# Designing a nanobody against acylphosphatase

The target is acylphosphatase: MRHFDIQVYGRVQGVGFRFAARKEARKLGLRGWVSNEMDGSVRAAVEGPEDRCYAFIRWCRQGPGYSWVERIEIGEASCRGLGVFSIR

The starting nanobody, numbered sequentially along its chain: QVQLVESGGGLVQAGGSLRLSCAASGIISSDDRMAWYRQDPGKQRALVARIVLGIIIGYDDSVKGRFTISRDNAKNTVHLQMNSLKPEDTAVYYCNARLLDTGEDYWGQGTQVTVSS

Predicted structure:
Amino acid sequence: MRHFDIQVYGRVQGVGFRFAARKEARKLGLRGWVSNEMDGSVRAAVEGPEDRCYAFIRWCRQGPGYSWVERIEIGEASCRGLGVFSIR
Amino acid sequence: QVQLVESGGGLVQAGGSLRLSCAASGIISSDDRMAWYRQDPGKQRALVARIVLGIIIGYDDSVKGRFTISRDNAKNTVHLQMNSLKPEDTAVYYCNARLLDTGEDYWGQGTQVTVSS
Repeated sequence: MRHFDIQVYGRVQGVGFRFAARKEARKLGLRGWVSNEMDGSVRAAVEGPEDRCYAFIRWCRQGPGYSWVERIEIGEASCRGLGVFSIR
Repeated sequence: QVQLVESGGGLVQAGGSLRLSCAASGIISSDDRMAWYRQDPGKQRALVARIVLGIIIGYDDSVKGRFTISRDNAKNTVHLQMNSLKPEDTAVYYCNARLLDTGEDYWGQGTQVTVSS
């Protein structure tokens, strides 16, 4: 079980990113959350098996639909026991 | 199958720099995980730095600001630039690759880094 903090920069707000992220994270069986940030970025936290976390990060890099992902920052931390993946 | 060969180790004075290189042979994707570990005598290998999906995931706190991991996809090589070296950085440094598609891990034989005061 791994925990990753993710921050996604680019044209990522107002394009359905959080809704798509929840759908993808739940499909992958990941716990956590996704949120819009005041600087225009999207921030997420994911907890689950390492390979599933990497699949989610790969999905974020590609970006859904009308998004355009410019850059991603990733950090690893101790698991916090996050709940069912939700939009915040 | 993948083979990893480290180079660039040696003896250096404290405050100096070394650049470690790890050349990979075989099939490795630019997305696969590449990492540097180090091992002090009598201790377990400890993560120093890693790249996965073309993203630097992080550095061990003890090397932040001094070490930089980078990857040259054209040459299938990963590097560790080590600046401001300290005697406590003395260790055997190992290159590691993990294929995302198969989950297989590969290790180099290690290269000794010795930092004298």

Every structure here, and every gain, loss or tie in binding, is a computational estimate rather than a measurement.

## The CDR2 and CDR3 loops

Is I55D + I56L predicted to improve on the starting design? Yes, it is an improvement. In CDR2, I55 gives up its packing against the target's strand residues I72 and I74, and D55 forms a salt bridge with R61 on the target's helix. L56 lies against target Y54 and I74, whereas I56 only grazed I74. The pose shifts, so binder D31 loses its bridge to R61 and binder R98 gains one to target D51. Neither mutation can take sole credit, and both carry forward in the parent, the best design so far.

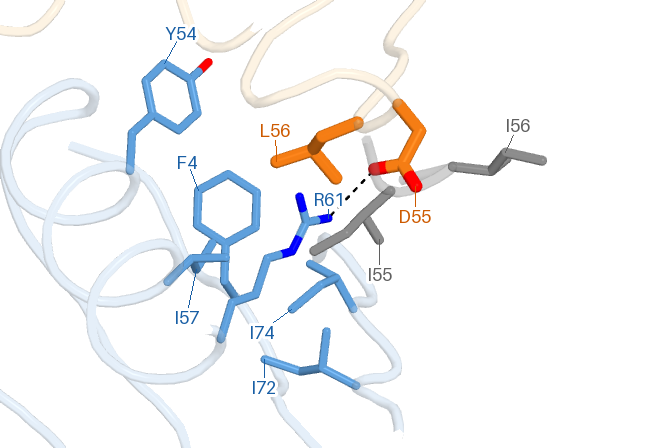
I55D + I56L near target Y54, R61, I72 and I74, with old side chains gray, new ones orange and target residues blue. In every panel, a dashed line is a polar contact in that particular model; the text counts only contacts that most of the models share.

Does L53A + D101W hurt binding? Yes, the predicted loss is large. In the parent, L53 in CDR2 rests on target Y54, I57 and R58, with a backbone hydrogen bond to R61, while D101 in CDR3 pairs with R58. The variant has no reliable pose. Either the smaller hydrophobic side chain or the missing charge could be responsible.

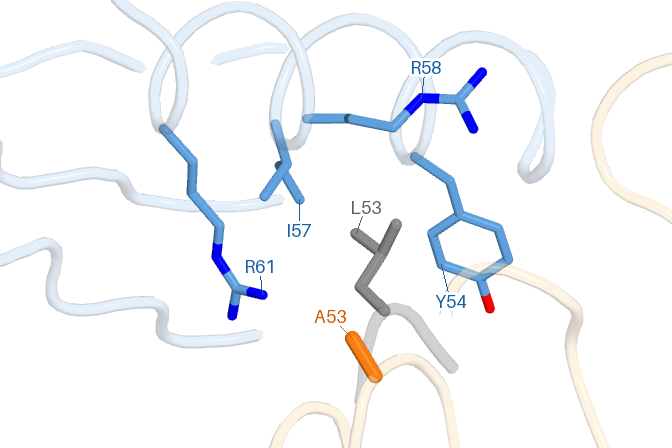
L53A laid onto the parent's pose, beside target Y54, I57, R58 and R61.

What would you expect from I57R? Essentially no change in predicted binding. Neither isoleucine nor arginine at this CDR2 position makes a steady contact with the target, and the parent stays.

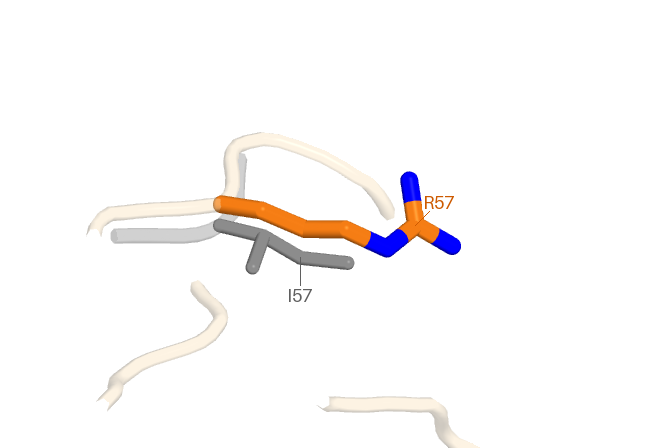
I57R, with no target residue close enough to draw.

Imagine the parent with I57R + L100M: how would its affinity compare? It is predicted to be higher. Binder R57 still has no steady partner, but M100 in CDR3 keeps leucine's contact with target Y54 and also reaches R58. Since I57R alone is neutral, the long, flexible methionine is the likely source of the gain. Both mutations are kept.

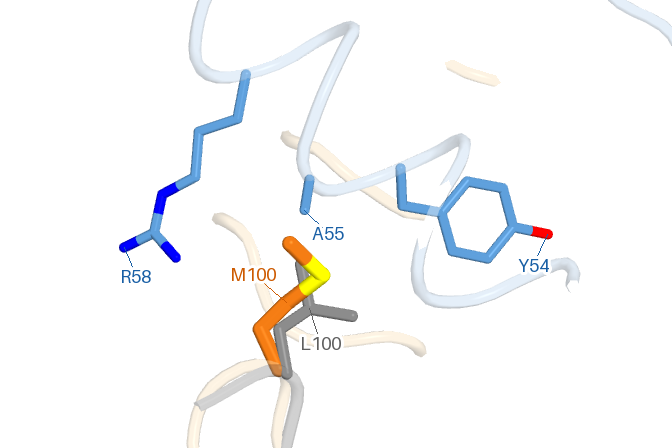
L100M beside target Y54, A55 and R58.

## CDR1, CDR2 and the target's helix

Is D31Q + L53D predicted to beat this new parent? No, it is a big step backward, with no dependable pose. Glutamine in CDR1 cannot replace D31's salt bridge to target R58, and aspartate puts a charge where L53 meets target Y54 and I57. Either could be costly.

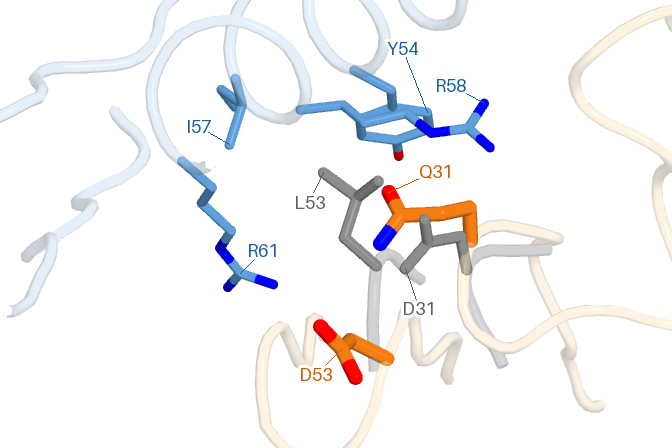
D31Q + L53D laid onto the parent's pose, near target Y54, I57, R58 and R61.

Does L53F hurt binding? Yes, severely, according to the prediction. The model cannot place the variant with confidence. Phenylalanine is hydrophobic too, but its rigid ring may not fit leucine's spot against target Y54, I57 and R58 with the rest of the loop as it is.

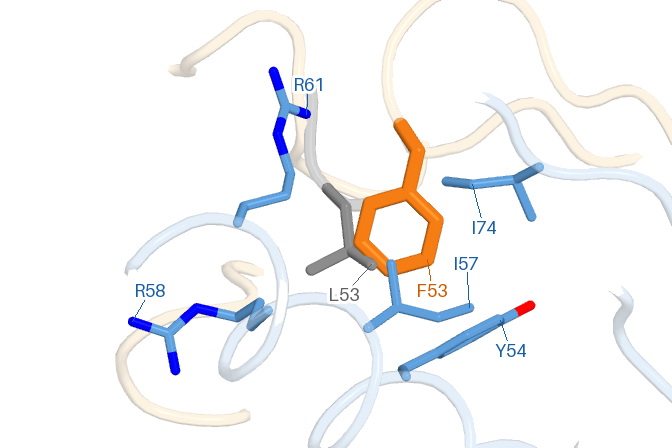
L53F with target Y54, I57, R58, R61 and I74.

What happens if you try D31G + L56I? Predicted binding falls sharply, and no convincing pose emerges. Glycine removes the acid that pairs with target R58, while isoleucine branches closer to the backbone than the leucine touching target Y54 and I74. Their effects cannot be separated here.

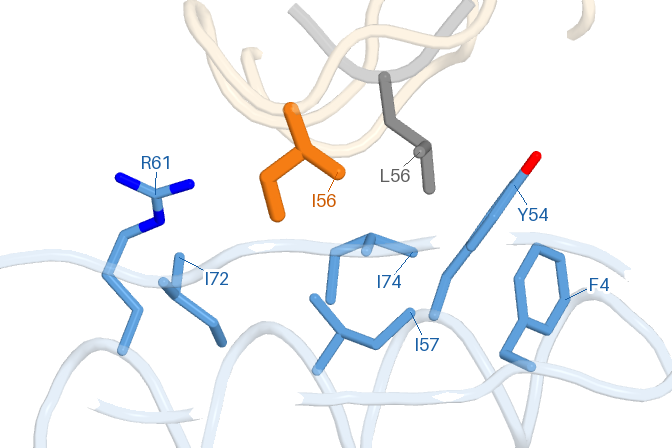
L56I among target F4, Y54, I57, R61, I72 and I74.

How would affinity compare with R33Y as the only change? It is predicted to be higher. This CDR1 position trades a salt bridge with target E50 for packing against target Y54, and binder R98 picks up the bridge to E50. The interface thus seems to gain a hydrophobic contact without leaving the acid unpaired. Y33 joins the parent.

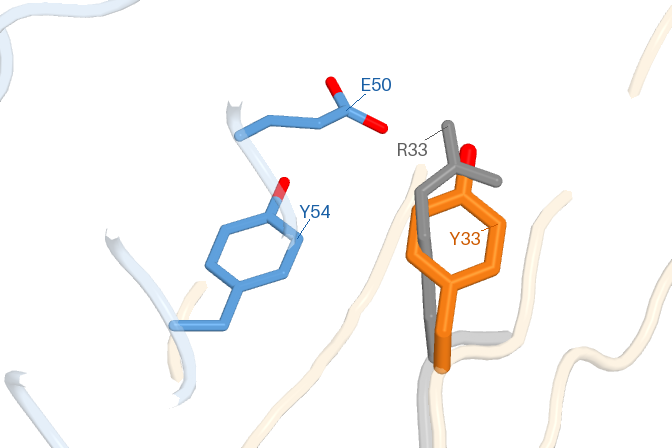
R33Y beside target E50 and Y54.

With Y33 in place, is L53F predicted to be an improvement? No, it is far worse. Replacing the leucine that lies on target Y54, I57 and R58 again leaves no trustworthy pose.

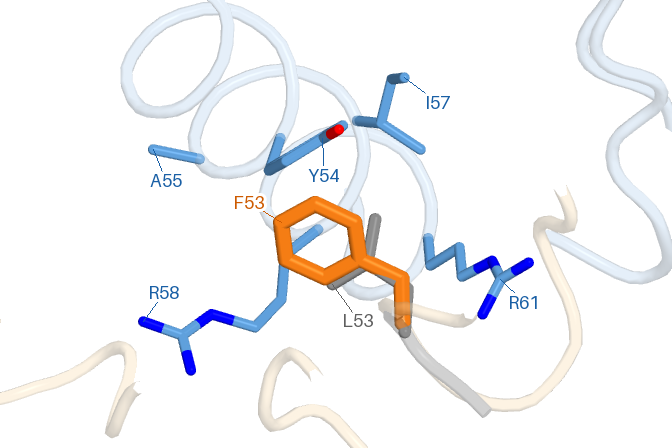
L53F laid onto the parent's pose, beside target Y54, I57, R58 and R61.

Does Y33L + L53F + G54R hurt binding? Yes, the computed decline is steep. Two binder side chains touching target Y54 change at once, and G54 in CDR2, which has no steady contact, becomes a bulky arginine. Without a reliable pose, the loss cannot be assigned to any one of them.

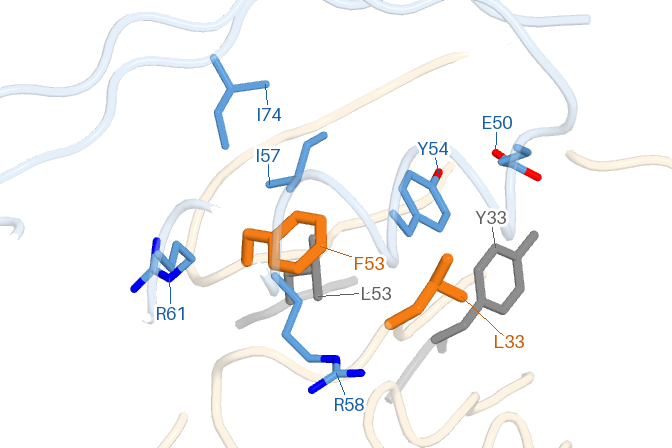
Y33L + L53F with target E50, Y54, I57, R58 and R61.

What would you anticipate from just L53F + G54R? Another large predicted decline, again with an unresolved pose. Arginine at binder position 54 does not compensate for disturbing L53's seat on the helix. L53F already does this badly alone, so we learn little about G54R itself.

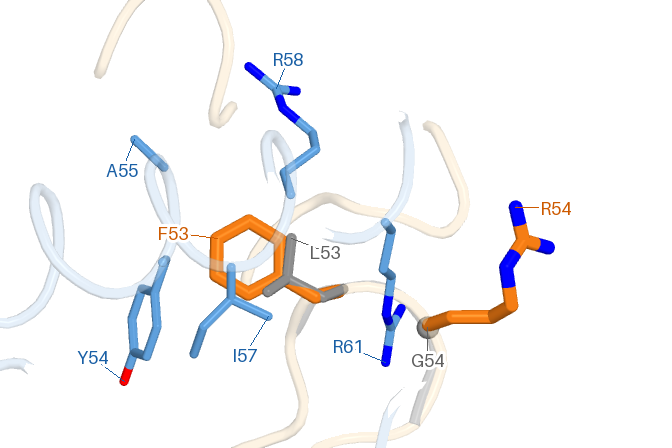
L53F + G54R laid onto the parent's pose, near target Y54, I57, R58 and R61.

## CDR2 between helix and strands

Picture the parent with only L56A: where would its affinity land? Much lower, by prediction, with no dependable pose. L56 spans target Y54 on the helix and I74 on a strand, and alanine probably leaves a gap that the neighboring residues, as they stand, cannot fill.

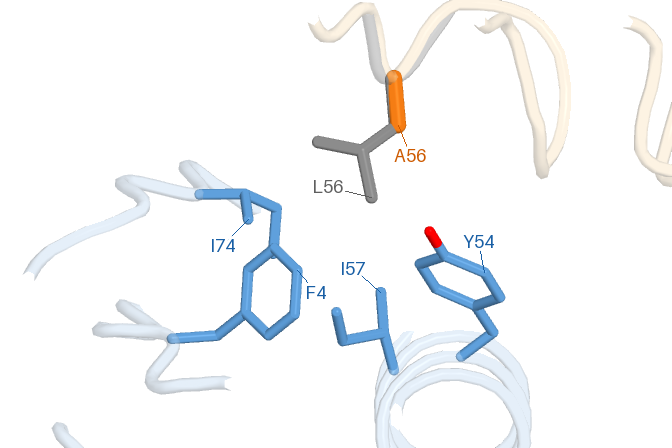
L56A laid onto the parent's pose, near target F4, Y54, I57 and I74.

Is R50Y predicted to improve on the parent? No, it is a major setback. R50 in CDR2 lies against target Y54, hydrogen-bonds to it and forms a salt bridge with E76 on a target strand. Tyrosine cannot supply that charge, which may be why the model finds no convincing pose.

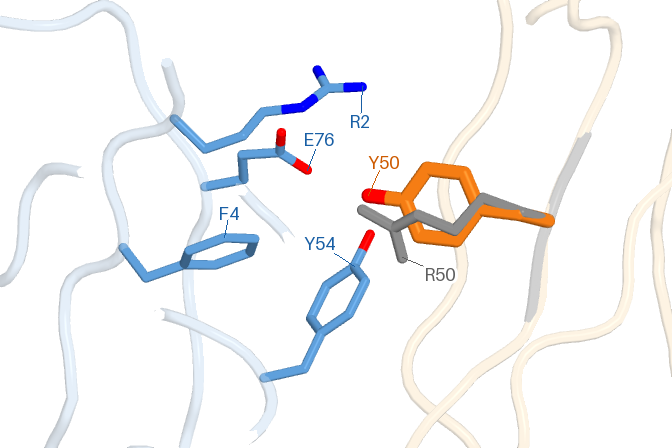
R50Y laid onto the parent's pose, near target R2, F4, Y54 and E76.

Does L53F + L56A hurt binding? Yes, it is predicted to hurt, though less than either mutation alone. F53 covers target Y54, I57 and R58 but lacks leucine's backbone hydrogen bond to R61. A56 touches target I72 instead of Y54 and I74. Binder R50 and V52 stop packing on Y54, R50 now leans on I74, and binder R57 makes a backbone-to-backbone hydrogen bond with I74. The small alanine may let the loop resettle around the larger ring, but the parent stays ahead.

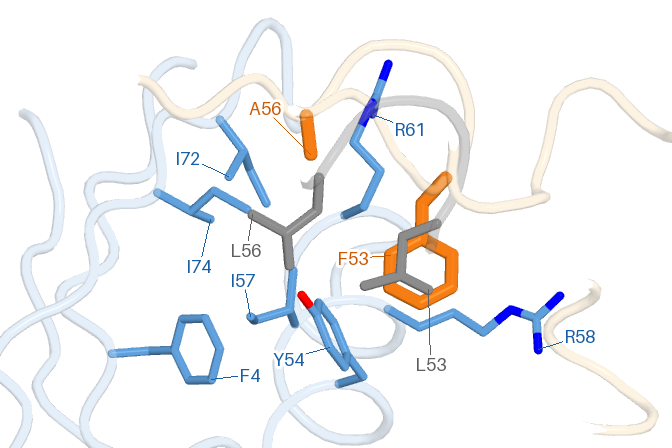
L53F + L56A with target Y54, I57, R58, R61, I72 and I74.

What would R50K + D55W do to binding? The prediction is a decline. K50 keeps the links to target E76 and Y54 and adds a bridge to E50, but it no longer packs on Y54 and sits near the like charge of target R2. W55 exchanges the R61 salt bridge for hydrophobic contact with target I57, I72 and I74. Binder L53 also loses its contact with Y54 and its hydrogen bond to R61. The added packing apparently does not repay these losses.

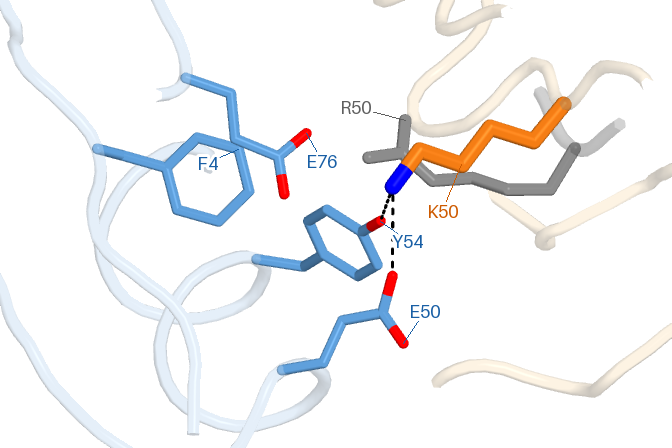
R50K near target F4, E50, Y54 and E76.

How would S29D + L53F + L56A compare with the parent? Its predicted affinity is far lower. F53 and A56 sit as they do in the double mutant, binder R57 bonds to the backbones of both target I72 and I74, and binder R98 loses its bridge to target D51. S29D evidently deepens the loss, yet neither residue at this CDR1 position steadily touches the target, so the contacts offer no clear reason.

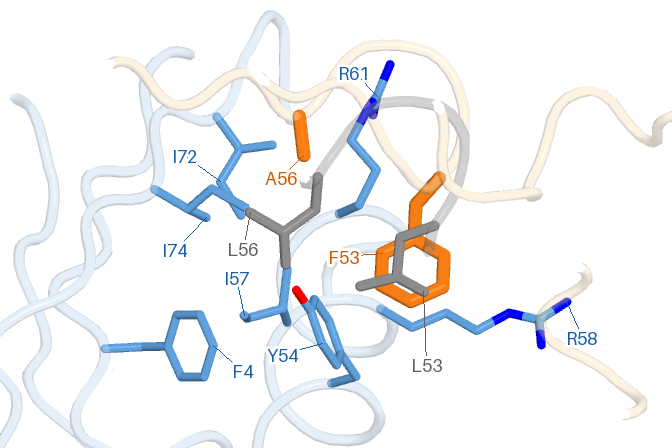
L53F + L56A in the S29D-containing design, with target Y54, I57, R58, I72 and I74.

Is V52L + L53Q predicted to be a step up? No, it is a long step down, with no reliable pose. The mutations enlarge V52, which rests on target Y54, and put a polar amide in L53's largely hydrophobic site. Crowding, poorer packing or both could explain it.

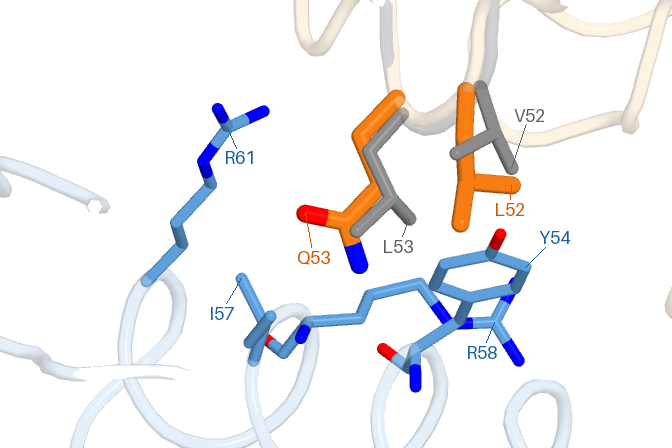
V52L + L53Q laid onto the parent's pose, beside target Y54, I57, R58 and R61.

Does Y33L + L53F + L56A hurt binding? No, it is predicted to help, and all three mutations are kept. L33 retains contact with target Y54, F53 lies on the helix and A56 touches target I72. Binder R57 bonds to the backbones of I72 and I74, and R50 packs on I74. R50 and V52 give up their packing on Y54, and R98 its bridge to D51. Since L53F + L56A falls short of the parent, Y33L makes the difference in this setting. Perhaps the smaller leucine suits the resettled loop, but the S29D design has nearly the same contacts, so they do not explain the gain.

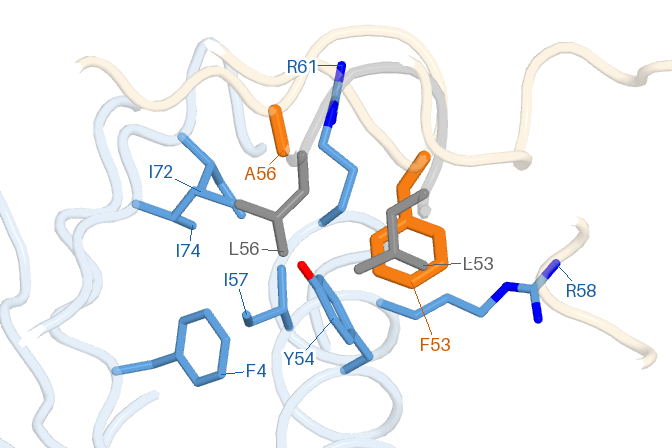
L53F + L56A in the Y33L-containing design, with target Y54, I57, R58, I72 and I74.

## The whole interface

The best design carries R33L + L53F + I55D + I56A + I57R + L100M. It is predicted to bind far better than the starting nanobody, with moderate confidence in the modelled interface.

Its sequence is: QVQLVESGGGLVQAGGSLRLSCAASGIISSDDLMAWYRQDPGKQRALVARIVFGDARGYDDSVKGRFTISRDNAKNTVHLQMNSLKPEDTAVYYCNARLMDTGEDYWGQGTQVTVSS

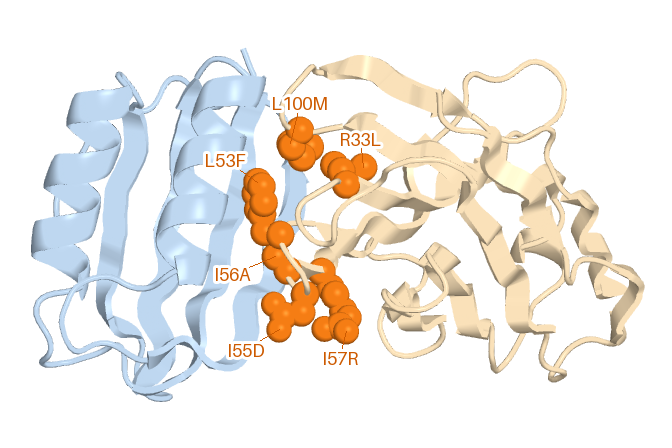
The final complex, with the target pale blue, the binder pale orange and side chains that differ from the start as orange spheres.

The predictions favor hydrophobic side chains around target Y54: leucine at binder position 33, phenylalanine at 53 and methionine at 100. Around that core they favor complementary charges, with binder D31 facing target R58, D55 facing R61, R50 facing E76 and R98 facing E50. Along the target's strand, A56 packs on I72, while binder R57 pairs with I72 and I74 through its backbone, so its side chain may matter less.

The predictions disfavor tyrosine at binder position 50 and, at least alongside F53 and A56, aspartate at 29. Designs that remove D31 or make position 53 small or polar also fare badly, though each carries a second mutation. Above all, positions 33, 53 and 56 are best chosen together: F53 and A56 are each predicted to be very costly alone, and come out ahead only when combined with each other and with L33.